# An antibody Fv against phosphocarrier protein FPr

The target is phosphocarrier protein FPr from Planctomycetaceae: MSPIAHMSGTALISRPVKLNLAQGLHIRACSRVVALVGGFDGQMRIRYGNRSADASSMFDLMQLAALPGADLVLEGQGDGAEAVLDALERFFSQTSESAE

The starting Fv, numbered sequentially along its heavy (HC) and light (LC) chains: VH: EVQLVESGPALVKPTQTLTLTCSFSGFSLSSQMVIMSWIRQPPGKALEWLALIMDPGDDDYITYSSSLKTRLTISKDTSKSQVVLTMTNMDPVDTATYYCARISTLNGRIFSGFDLWGRGTLVTVSS VL: QPVLTQPPSASGTPGQRVTISCSGSSSIIGSSKVSWYQQVPGTAPKLLIYGNNNRPSGVPDRFSGSKSATSASLAISGLQSEDEADYYCAALPSSDAVRWVFGGGTKLTVL

This is the structural model for those sequences.
Amino acid sequence: MSPIAHMSGTALISRPVKLNLAQGLHIRACSRVVALVGGFDGQMRIRYGNRSADASSMFDLMQLAALPGADLVLEGQGDGAEAVLDALERFFSQTSESAE
Amino acid sequence: EVQLVESGPALVKPTQTLTLTCSFSGFSLSSQMVIMSWIRQPPGKALEWLALIMDPGDDDYITYSSSLKTRLTISKDTSKSQVVLTMTNMDPVDTATYYCARISTLNGRIFSGFDLWGRGTLVTVSS
Amino acid sequence: QPVLTQPPSASGTPGQRVTISCSGSSSIIGSSKVSWYQQVPGTAPKLLIYGNNNRPSGVPDRFSGSKSATSASLAISGLQSEDEADYYCAALPSSDAVRWVFGGGTKLTVL
């Protein structure tokens, strides 16, 4: 987590994650990502190979077309980015039977 | 043309369960990313957020105020264009105007703020 | 648990610039977009500012918002008598659940 007193908005945090959701990044999963990123006042992106999505945009997320097992990279900038990245990482680690 | 209207009893006795209905028109829960919320305001006091329901189909995302979560239930009835709040064990301190409100989808992004509010309904809990 | 703190009251005379503050921990104000609501007595709140500093259609440009790491501000320039109302800030903390927080409200009196 970037120190708030030191914050300039330039520190990028990257986290590789595997998409464990049984249905992949389908519309319901995209909706949950947008909800988790909701009020975050920073930048949050999800990269899938050469494709990149703004994690606050339903349209961007759906265009990733990420299937179950996809290797994603979460990229966050801003105060509190680590908390949002933690939440997204927990969500992507779930399977369909326990996705909440 | 888009509207929200709260309905429910104006008077509730202590210990009773309050049921409020938010009826809306001009949009649909089943075909859109719609987030509906309940907020209350005791007379002369501040706004207090109570609950929200996000409608991504049949698996709702629901959250409640942490202090009131054991007393609150929010649900939807998509066929009636309604969202329902139930609050158990009412007490005189729960006397308030209850609002339903829509969370914004401006510029294709969610959670920019509550951009549409009903007129509110005053619920008095008699002693 | 997160708290947004506003002064309980503010005042000004017509034509003046008034600011209303909304302060909180750096973990809520610094990390979260802030919205502002105007509530004229006897009416429902109305969205005034979203995303820290954006005005929805129909809100005069004399209303503006700004934010720092621990504080958000609503500024009203060219104060008018109809601006007499209660003003609330709100934010959605970045956390494990989507739970909105409202400030305690500021009663603005136009003298």
């Amino acid at each position: 987590m970037s120190p708030i007193a030191h914050m300039s908005g330039t520190a990028l945090i990257s986290r590789p994650v595997k998409l464990n959701l049984a249905q992949g990044l389908h519309i319901r999963a995209c909706s949950r990502v947008v909800a988790l990123v909701g009020g975050f006042d920073g930048q949050m992106r999800i990269r899938y190979g050469n494709r990149s999505a703004d994690a606050s945009s339903m349209f961007d997320l759906m265009q990733l077309a990420a299937l179950p097992g996809a290797d994603l990279v979460l990229e966050g900038q801003g105060d509190g980015a680590e908390a949002v990245l933690d939440a997204l990482e927990r969500f992507f680690s779930q399977t369909s039977e326990s996705a909440e | 043309e888009v509207q929200l209207v709260e309905s429910g009893p104006a008077l509730v006795k202590p210990t009773q369960t309050l049921t409020l209905t938010c009826s809306f028109s001009g949009f649909s829960l089943s075909s859109q990313m719609v987030i509906m919320s309940w907020i209350r305001q005791p007379p002369g006091k501040a706004l207090e957020w109570l609950a929200l329901i996000m409608d991504p189909g049949d698996d709702d995302y629901i959250t409640y105020s942490s202090s009131l979560k054991t007393r609150l239930t929010i649900s939807k009835d998509t066929s009636k264009s309604q969202v329902v709040l139930t609050m158990t064990n009412m007490d005189p301190v729960d006397t308030a105007t209850y609002y339903c409100a829509r969370i914004s989808t401006l510029n294709g992004r969610i959670f920019s703020g509550f951009d549409l509010w009903g007129r509110g309904t005053l619920v008095t809990v008699s002693s | 648990q997160p708290v947004l703190t506003q002064p309980p009251s503010a005042s000004g005379t017509p034509g003046q610039r008034v600011t209303i503050s909304c302060s909180g921990s750096s973990s809520i104000i610094g990390s979260s977009k802030v919205s502002w609501y105007q509530q004229v007595p006897g009416t429902a709140p109305k969205l005034l500012i979203y995303g820290n500093n954006n005005r929805p259609s129909g809100v005069p440009d004399r209303f503006s918002g700004s934010k720092s790491a621990t504080s958000a501000s609503l500024a009203i320039s060219g104060l008018q008598s109809e601006d007499e109302a209660d003003y609330y800030c709100a934010a959605l903390p970045s956390s494990d659940a989507v739970r909105w927080v409202f400030g305690g409200g500021t009663k603005l009196t136009v003298l």

All structures and binding outcomes here are computed, and none has been measured.

## The charged contacts

The first mutant is HC Met54Arg + LC Gly30Asp + LC Leu92Asp. On the target, whose residues carry no chain label, the methionine rests on Ala35, the glycine skims Asp41 and Asp79, and the leucine covers Gly39. Upon mutation, the complex is predicted to form far less readily. No reliable pose emerges. Charges may suit these nonpolar contacts poorly, and LC Asp30 may repel the nearby aspartates.

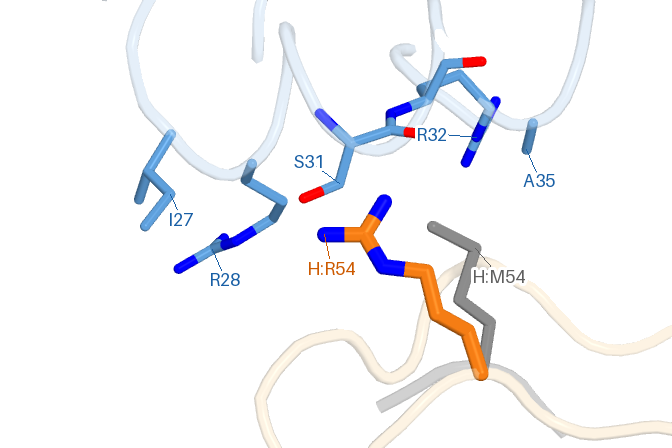
HC Met54Arg overlaid on the earlier pose near Arg28, Arg32 and Ala35, with the old side chain gray, the new orange and target residues blue. Dashes in these pictures mark polar contacts in a single prediction; a bond that most other predictions lack is treated as absent in the text.

HC Arg109Gln + LC Lys33Leu + LC Asn52Glu replaces an arginine bonded to Asp54 and Ser56, a lysine engaging Gly39 through Asp41, and an asparagine hydrogen-bonded to Asp41. Predicted binding falls far below that of the incumbent, still the starting design. The Fv docks differently, with the glutamine near Ala65, the leucine's backbone bonded to Gln63 and the glutamate unpartnered. Losing partners for both aspartates probably undoes the original pose.

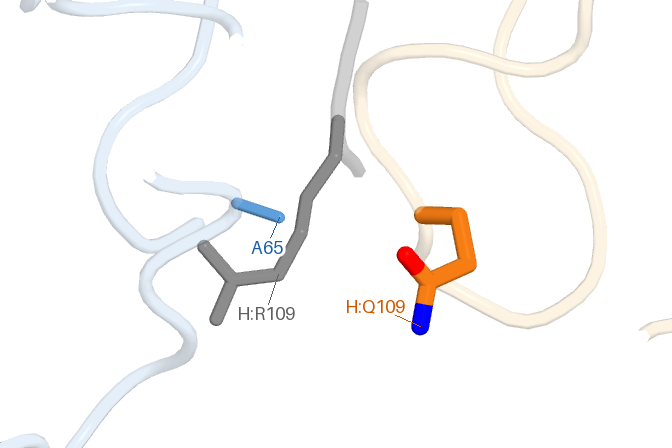
HC Arg109Gln near Ala65, with the old binder overlaid on the new pose.

## The light-chain loops and their neighbors

LC Ser32Tyr + LC Ser94Gly + LC Ser95Val changes serines that only graze the target: the first at Gly39 and Asp41, the second at Phe40, Ala83 and Val84, the third at Ala87. This mutant is expected to bind better and becomes the incumbent. The tyrosine lies against Gly39 and Phe40, while the glycine and valine touch little. LC Val98 gains Leu36, though LC Leu92 eases off Gly39. Aromatic cover for the target loop is a plausible, though not isolated, cause.

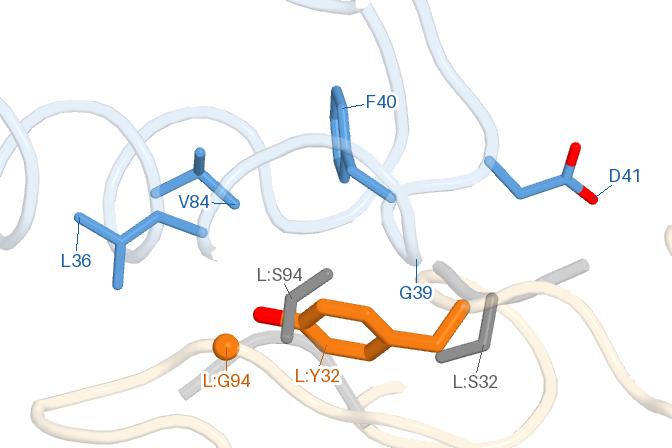
LC Ser32Tyr and LC Ser94Gly beside Leu36, Gly39, Phe40, Asp41 and Val84.

In HC Pro56Arg + HC Ile110Leu + LC Ser31Ala, the outgoing proline brushes Arg28 and Ser31, the isoleucine sits against Val34, Ala35 and Gly38, and the serine hydrogen-bonds to the Asp41 and Asp79 backbones. The modelled interface is worse than the incumbent's. The pose shifts, taking the leucine to Phe59 and Gln63 and the arginine toward Ile27, and leaving the alanine unpartnered. Lost packing along the target helix may be responsible.

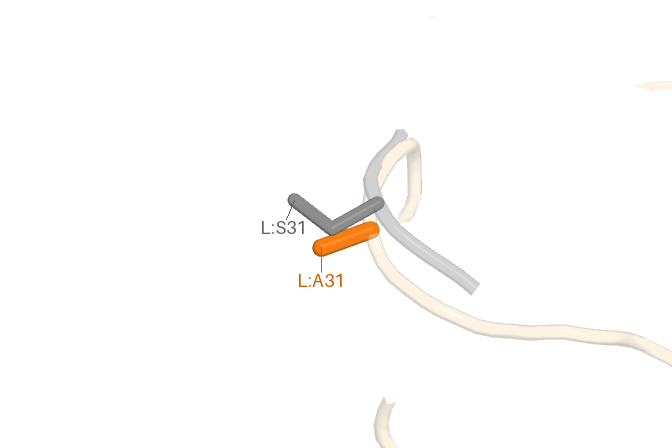
LC Ser31Ala, with the old binder overlaid on the new pose and no target residue close enough to draw.

HC Met33Leu + HC Ile103Thr + LC Ser31Ala pairs that same serine mutation with changes to a methionine touching Ser31 and an isoleucine with no stable contact. The predictions make this a winner for binding, and it becomes the incumbent. The leucine meets Val34, a plausible hydrophobic gain, and the threonine stays clear. The alanine gives up Asp79 but keeps the backbone bond to Asp41, so the serine hydroxyl appears dispensable.

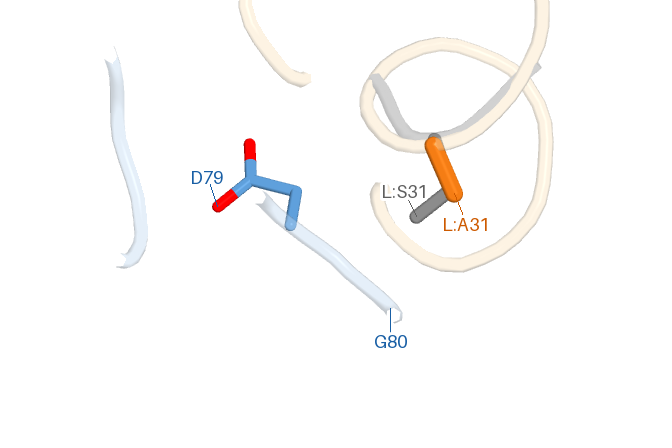
LC Ser31Ala near Asp79 and Gly80.

HC Gly108Ser + LC Tyr32Asn + LC Asp96Ile alters a glycine backbone-bonded to Met58, the tyrosine over Gly39 and Phe40, and an aspartate paired with Arg90. The complex is predicted to form less readily. In a shifted pose, the Met58 bond and Arg90 salt bridge disappear. The asparagine still touches Gly39 and bonds to the Phe40 backbone, which apparently does not compensate.

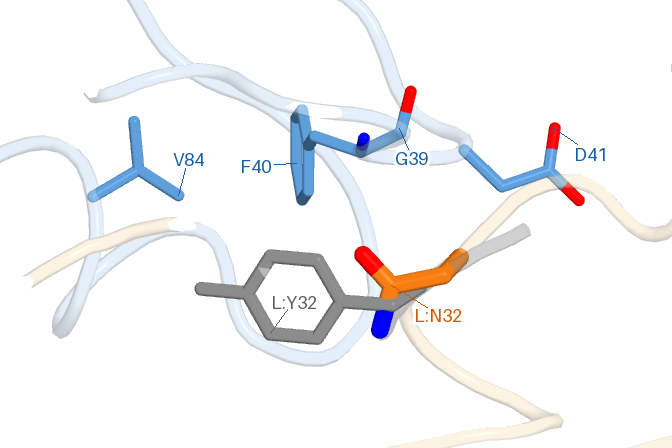
LC Tyr32Asn beside Gly39, Phe40 and Asp41.

## The helix face and the Gly39–Asp41 loop

HC Pro56Arg + HC Asn107His + LC Gly94Ala replaces the proline, now settled against Arg28 and Ser31, and residues that skim Phe59 and the Leu36–Ala87 patch, respectively. Computed binding is down against the incumbent. The arginine trades Arg28 for Ile27, the histidine stays marginal and the alanine reaches Leu36. A positive charge near Arg28, or the loss of proline's rigidity, could outweigh that added contact.

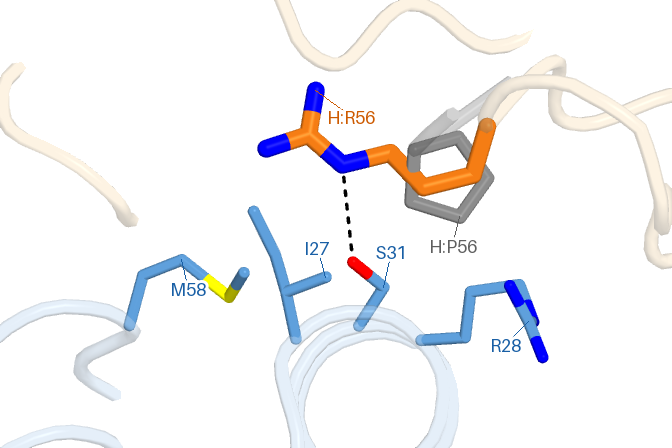
HC Pro56Arg among Ile27, Arg28, Ser31 and Met58.

HC Leu106Glu + HC Phe111Tyr + LC Tyr32Ser changes heavy-chain residues without lasting contacts and removes the ring over Gly39 and Phe40. This mutant is expected to bind worse. The heavy-chain replacements find no partners, the serine scarcely reaches the loop, and HC Tyr61 and LC Val95 lose Ala35 and Arg90, respectively. The missing ring is the most visible explanation.

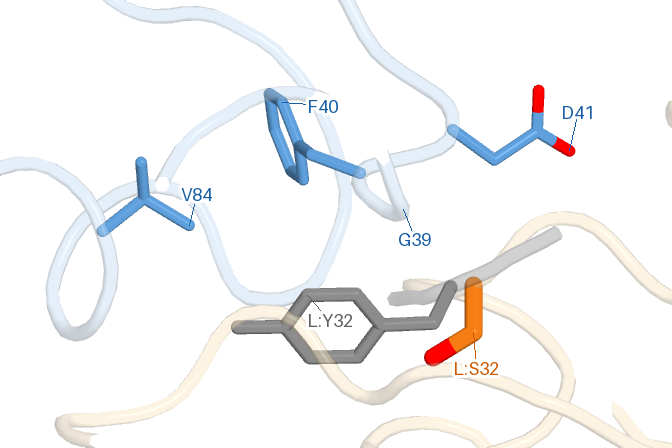
LC Tyr32Ser beside Gly39, Phe40 and Asp41.

HC Pro56Ile + LC Tyr32Ser + LC Val95Leu removes that ring again, along with the proline at Arg28 and Ser31 and a valine that now touches Ala83 and backbone-bonds to Arg90. The modelled interface is far worse than the incumbent's. The isoleucine retains proline's partners, but the serine and leucine make only glancing contact. Loosening both light-chain loops together may explain the size of the drop.

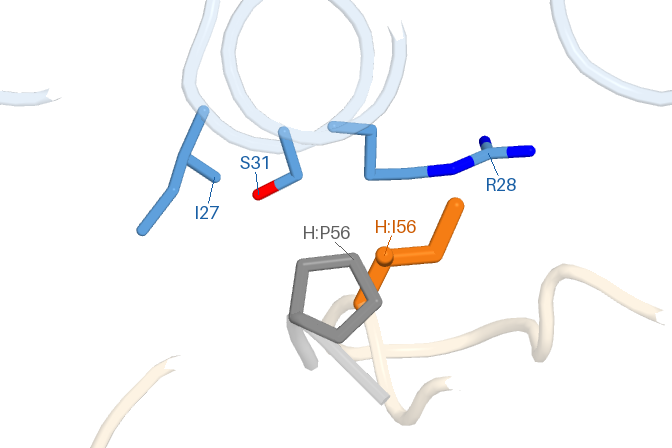
HC Pro56Ile beside Ile27, Arg28 and Ser31.

HC Asn107Val + HC Arg109His + LC Tyr32Arg replaces the asparagine near Phe59, the arginine engaging Asp54, Ser56 and Ser57, and the same tyrosine. The predictions count it a loser for binding. Valine and histidine hold nothing, and LC Arg32 keeps Gly39 but not Phe40. HC Phe111 moves onto the helix, yet histidine is probably too short and too weakly charged to serve Asp54.

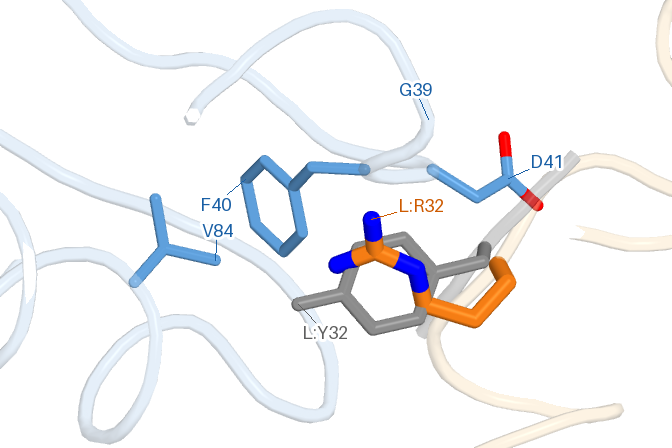
LC Tyr32Arg beside Gly39, Phe40 and Asp41.

In HC Leu33Phe + HC Pro56Gly + LC Ala31Leu, the original residues contact, in turn, Val34, Arg28 with Ser31, and the Asp41 backbone. The complex is predicted to form far less readily. Phenylalanine adds Ser31 and leucine adds Gly80, but glycine largely leaves the helix and LC Lys33 loses Phe40. A more flexible CDR-H2, or crowding by the larger side chains, may cancel the gains.

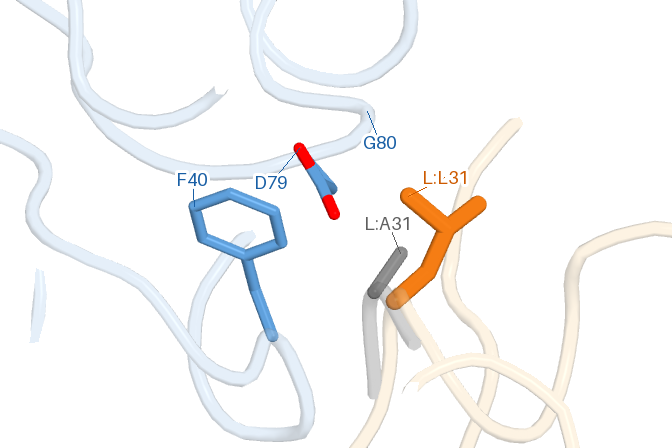
LC Ala31Leu near Phe40, Asp79 and Gly80.

## The salt bridges to Asp54, Arg90 and Arg28

HC Arg109Lys + LC Leu92Lys + LC Asp96Glu changes the partners of Asp54 and Arg90 and a leucine grazing Gly39. Predicted binding is down against the incumbent. Both salt bridges survive, and LC Lys92 bonds to the Ala35 and Leu36 backbones. However, HC Lys109 lacks the Ser56 hydrogen bond and Ser57 contact, suggesting that arginine's broad guanidinium group offers more than charge.

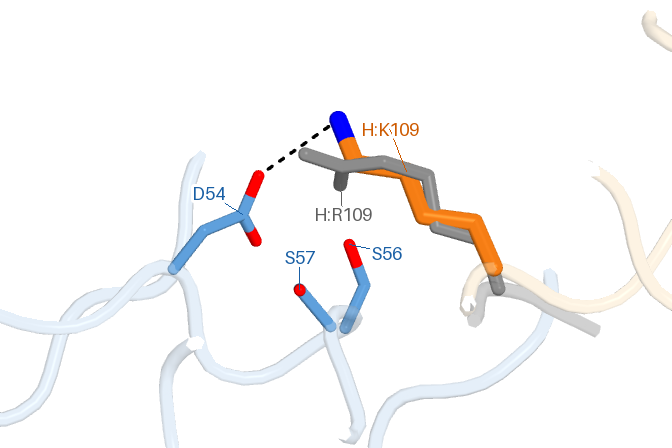
HC Arg109Lys beside Asp54, Ser56 and Ser57.

HC Asp59Thr + LC Gly30Asp + LC Asn52Leu replaces the aspartate paired with Arg28, the glycine near Asp41 and Asp79, and the asparagine bonded to Asp41. This mutant is expected to bind far worse, and it has no dependable pose. Both mutants carrying LC Gly30Asp behave this way, which fits charge repulsion, although the loss of polar partners here could suffice.

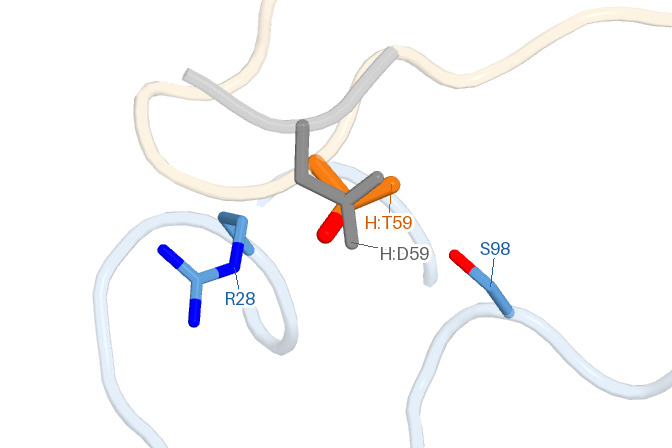
HC Asp59Thr overlaid on the earlier pose near Arg28 and Ser98.

HC Asp59Tyr + HC Tyr61Val + LC Asn52Tyr again changes the partners of Arg28 and Asp41, plus a tyrosine spanning Arg32 and Ala35. The modelled interface is far worse than the incumbent's. The new tyrosines touch Arg28 and Asp41 without the salt bridge or hydrogen bond, and the valine reaches only Arg32. Bulk seems a poor substitute for polar pairing.

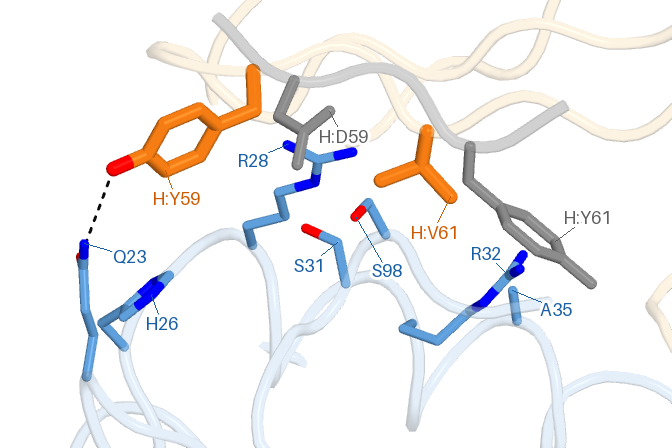
HC Asp59Tyr and HC Tyr61Val near Arg28, Ser31, Arg32 and Ala35.

HC Asp59Glu + HC Arg109Tyr + LC Gly94Ile alters the partners of Arg28 and Asp54 and the glycine near Leu36 and Ala87. By prediction, this is a loser for binding. Glutamate preserves the Arg28 bridge and isoleucine nestles against Leu36 and Ala87, but tyrosine finds no stable contact. Abandoning Asp54 is the likeliest cost.

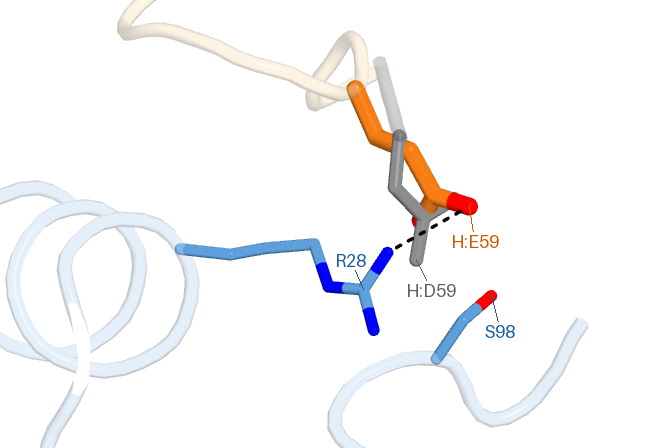
HC Asp59Glu near Arg28 and Ser98.

HC Pro56Leu + HC Asp59Ser + HC Ser104Gly replaces the proline and aspartate that engage Arg28, and a serine with no steady partner. The complex is predicted to form far less readily. The leucine touches only Ser31, the new serine hardly reaches Arg28, and the glycine contacts nothing. Leaving Arg28 without packing or countercharge probably explains much of the loss.

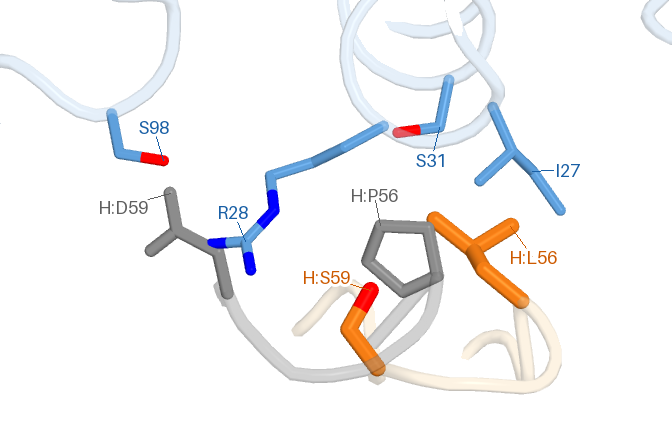
HC Pro56Leu and HC Asp59Ser near Ile27, Arg28 and Ser31.

## The whole interface

The best design carries HC Met33Leu + HC Ile103Thr + LC Ser31Ala + LC Ser32Tyr + LC Ser94Gly + LC Ser95Val and is predicted, with a confidently modelled interface, to bind far better than the start: VH: EVQLVESGPALVKPTQTLTLTCSFSGFSLSSQLVIMSWIRQPPGKALEWLALIMDPGDDDYITYSSSLKTRLTISKDTSKSQVVLTMTNMDPVDTATYYCARTSTLNGRIFSGFDLWGRGTLVTVSS VL: QPVLTQPPSASGTPGQRVTISCSGSSSIIGAYKVSWYQQVPGTAPKLLIYGNNNRPSGVPDRFSGSKSATSASLAISGLQSEDEADYYCAALPGVDAVRWVFGGGTKLTVL

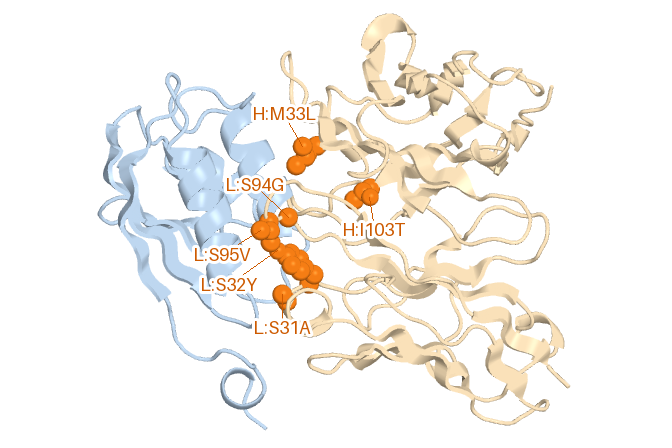
The final complex, with the target pale blue, the binder pale orange and side chains that differ from the start as orange spheres.

Because mutations come in groups, individual preferences remain inferences. The predictions favor nonpolar cover for the helix around Val34, Ala35 and Leu36, from HC Leu33, HC Met54, HC Tyr61, HC Ile110 and LC Val98, with proline at HC 56. At the Gly39–Asp41 loop they favor tyrosine at LC 32, a small residue at LC 31, and LC Lys33, LC Asn52 and LC Lys67 around Asp41. They also favor matched charges: acidic side chains at HC 59 for Arg28 and LC 96 for Arg90, and arginine at HC 109 for Asp54 and Ser56. They disfavor an acid at LC 30, a positive charge at HC 56, and extra packing bought at the price of a salt bridge.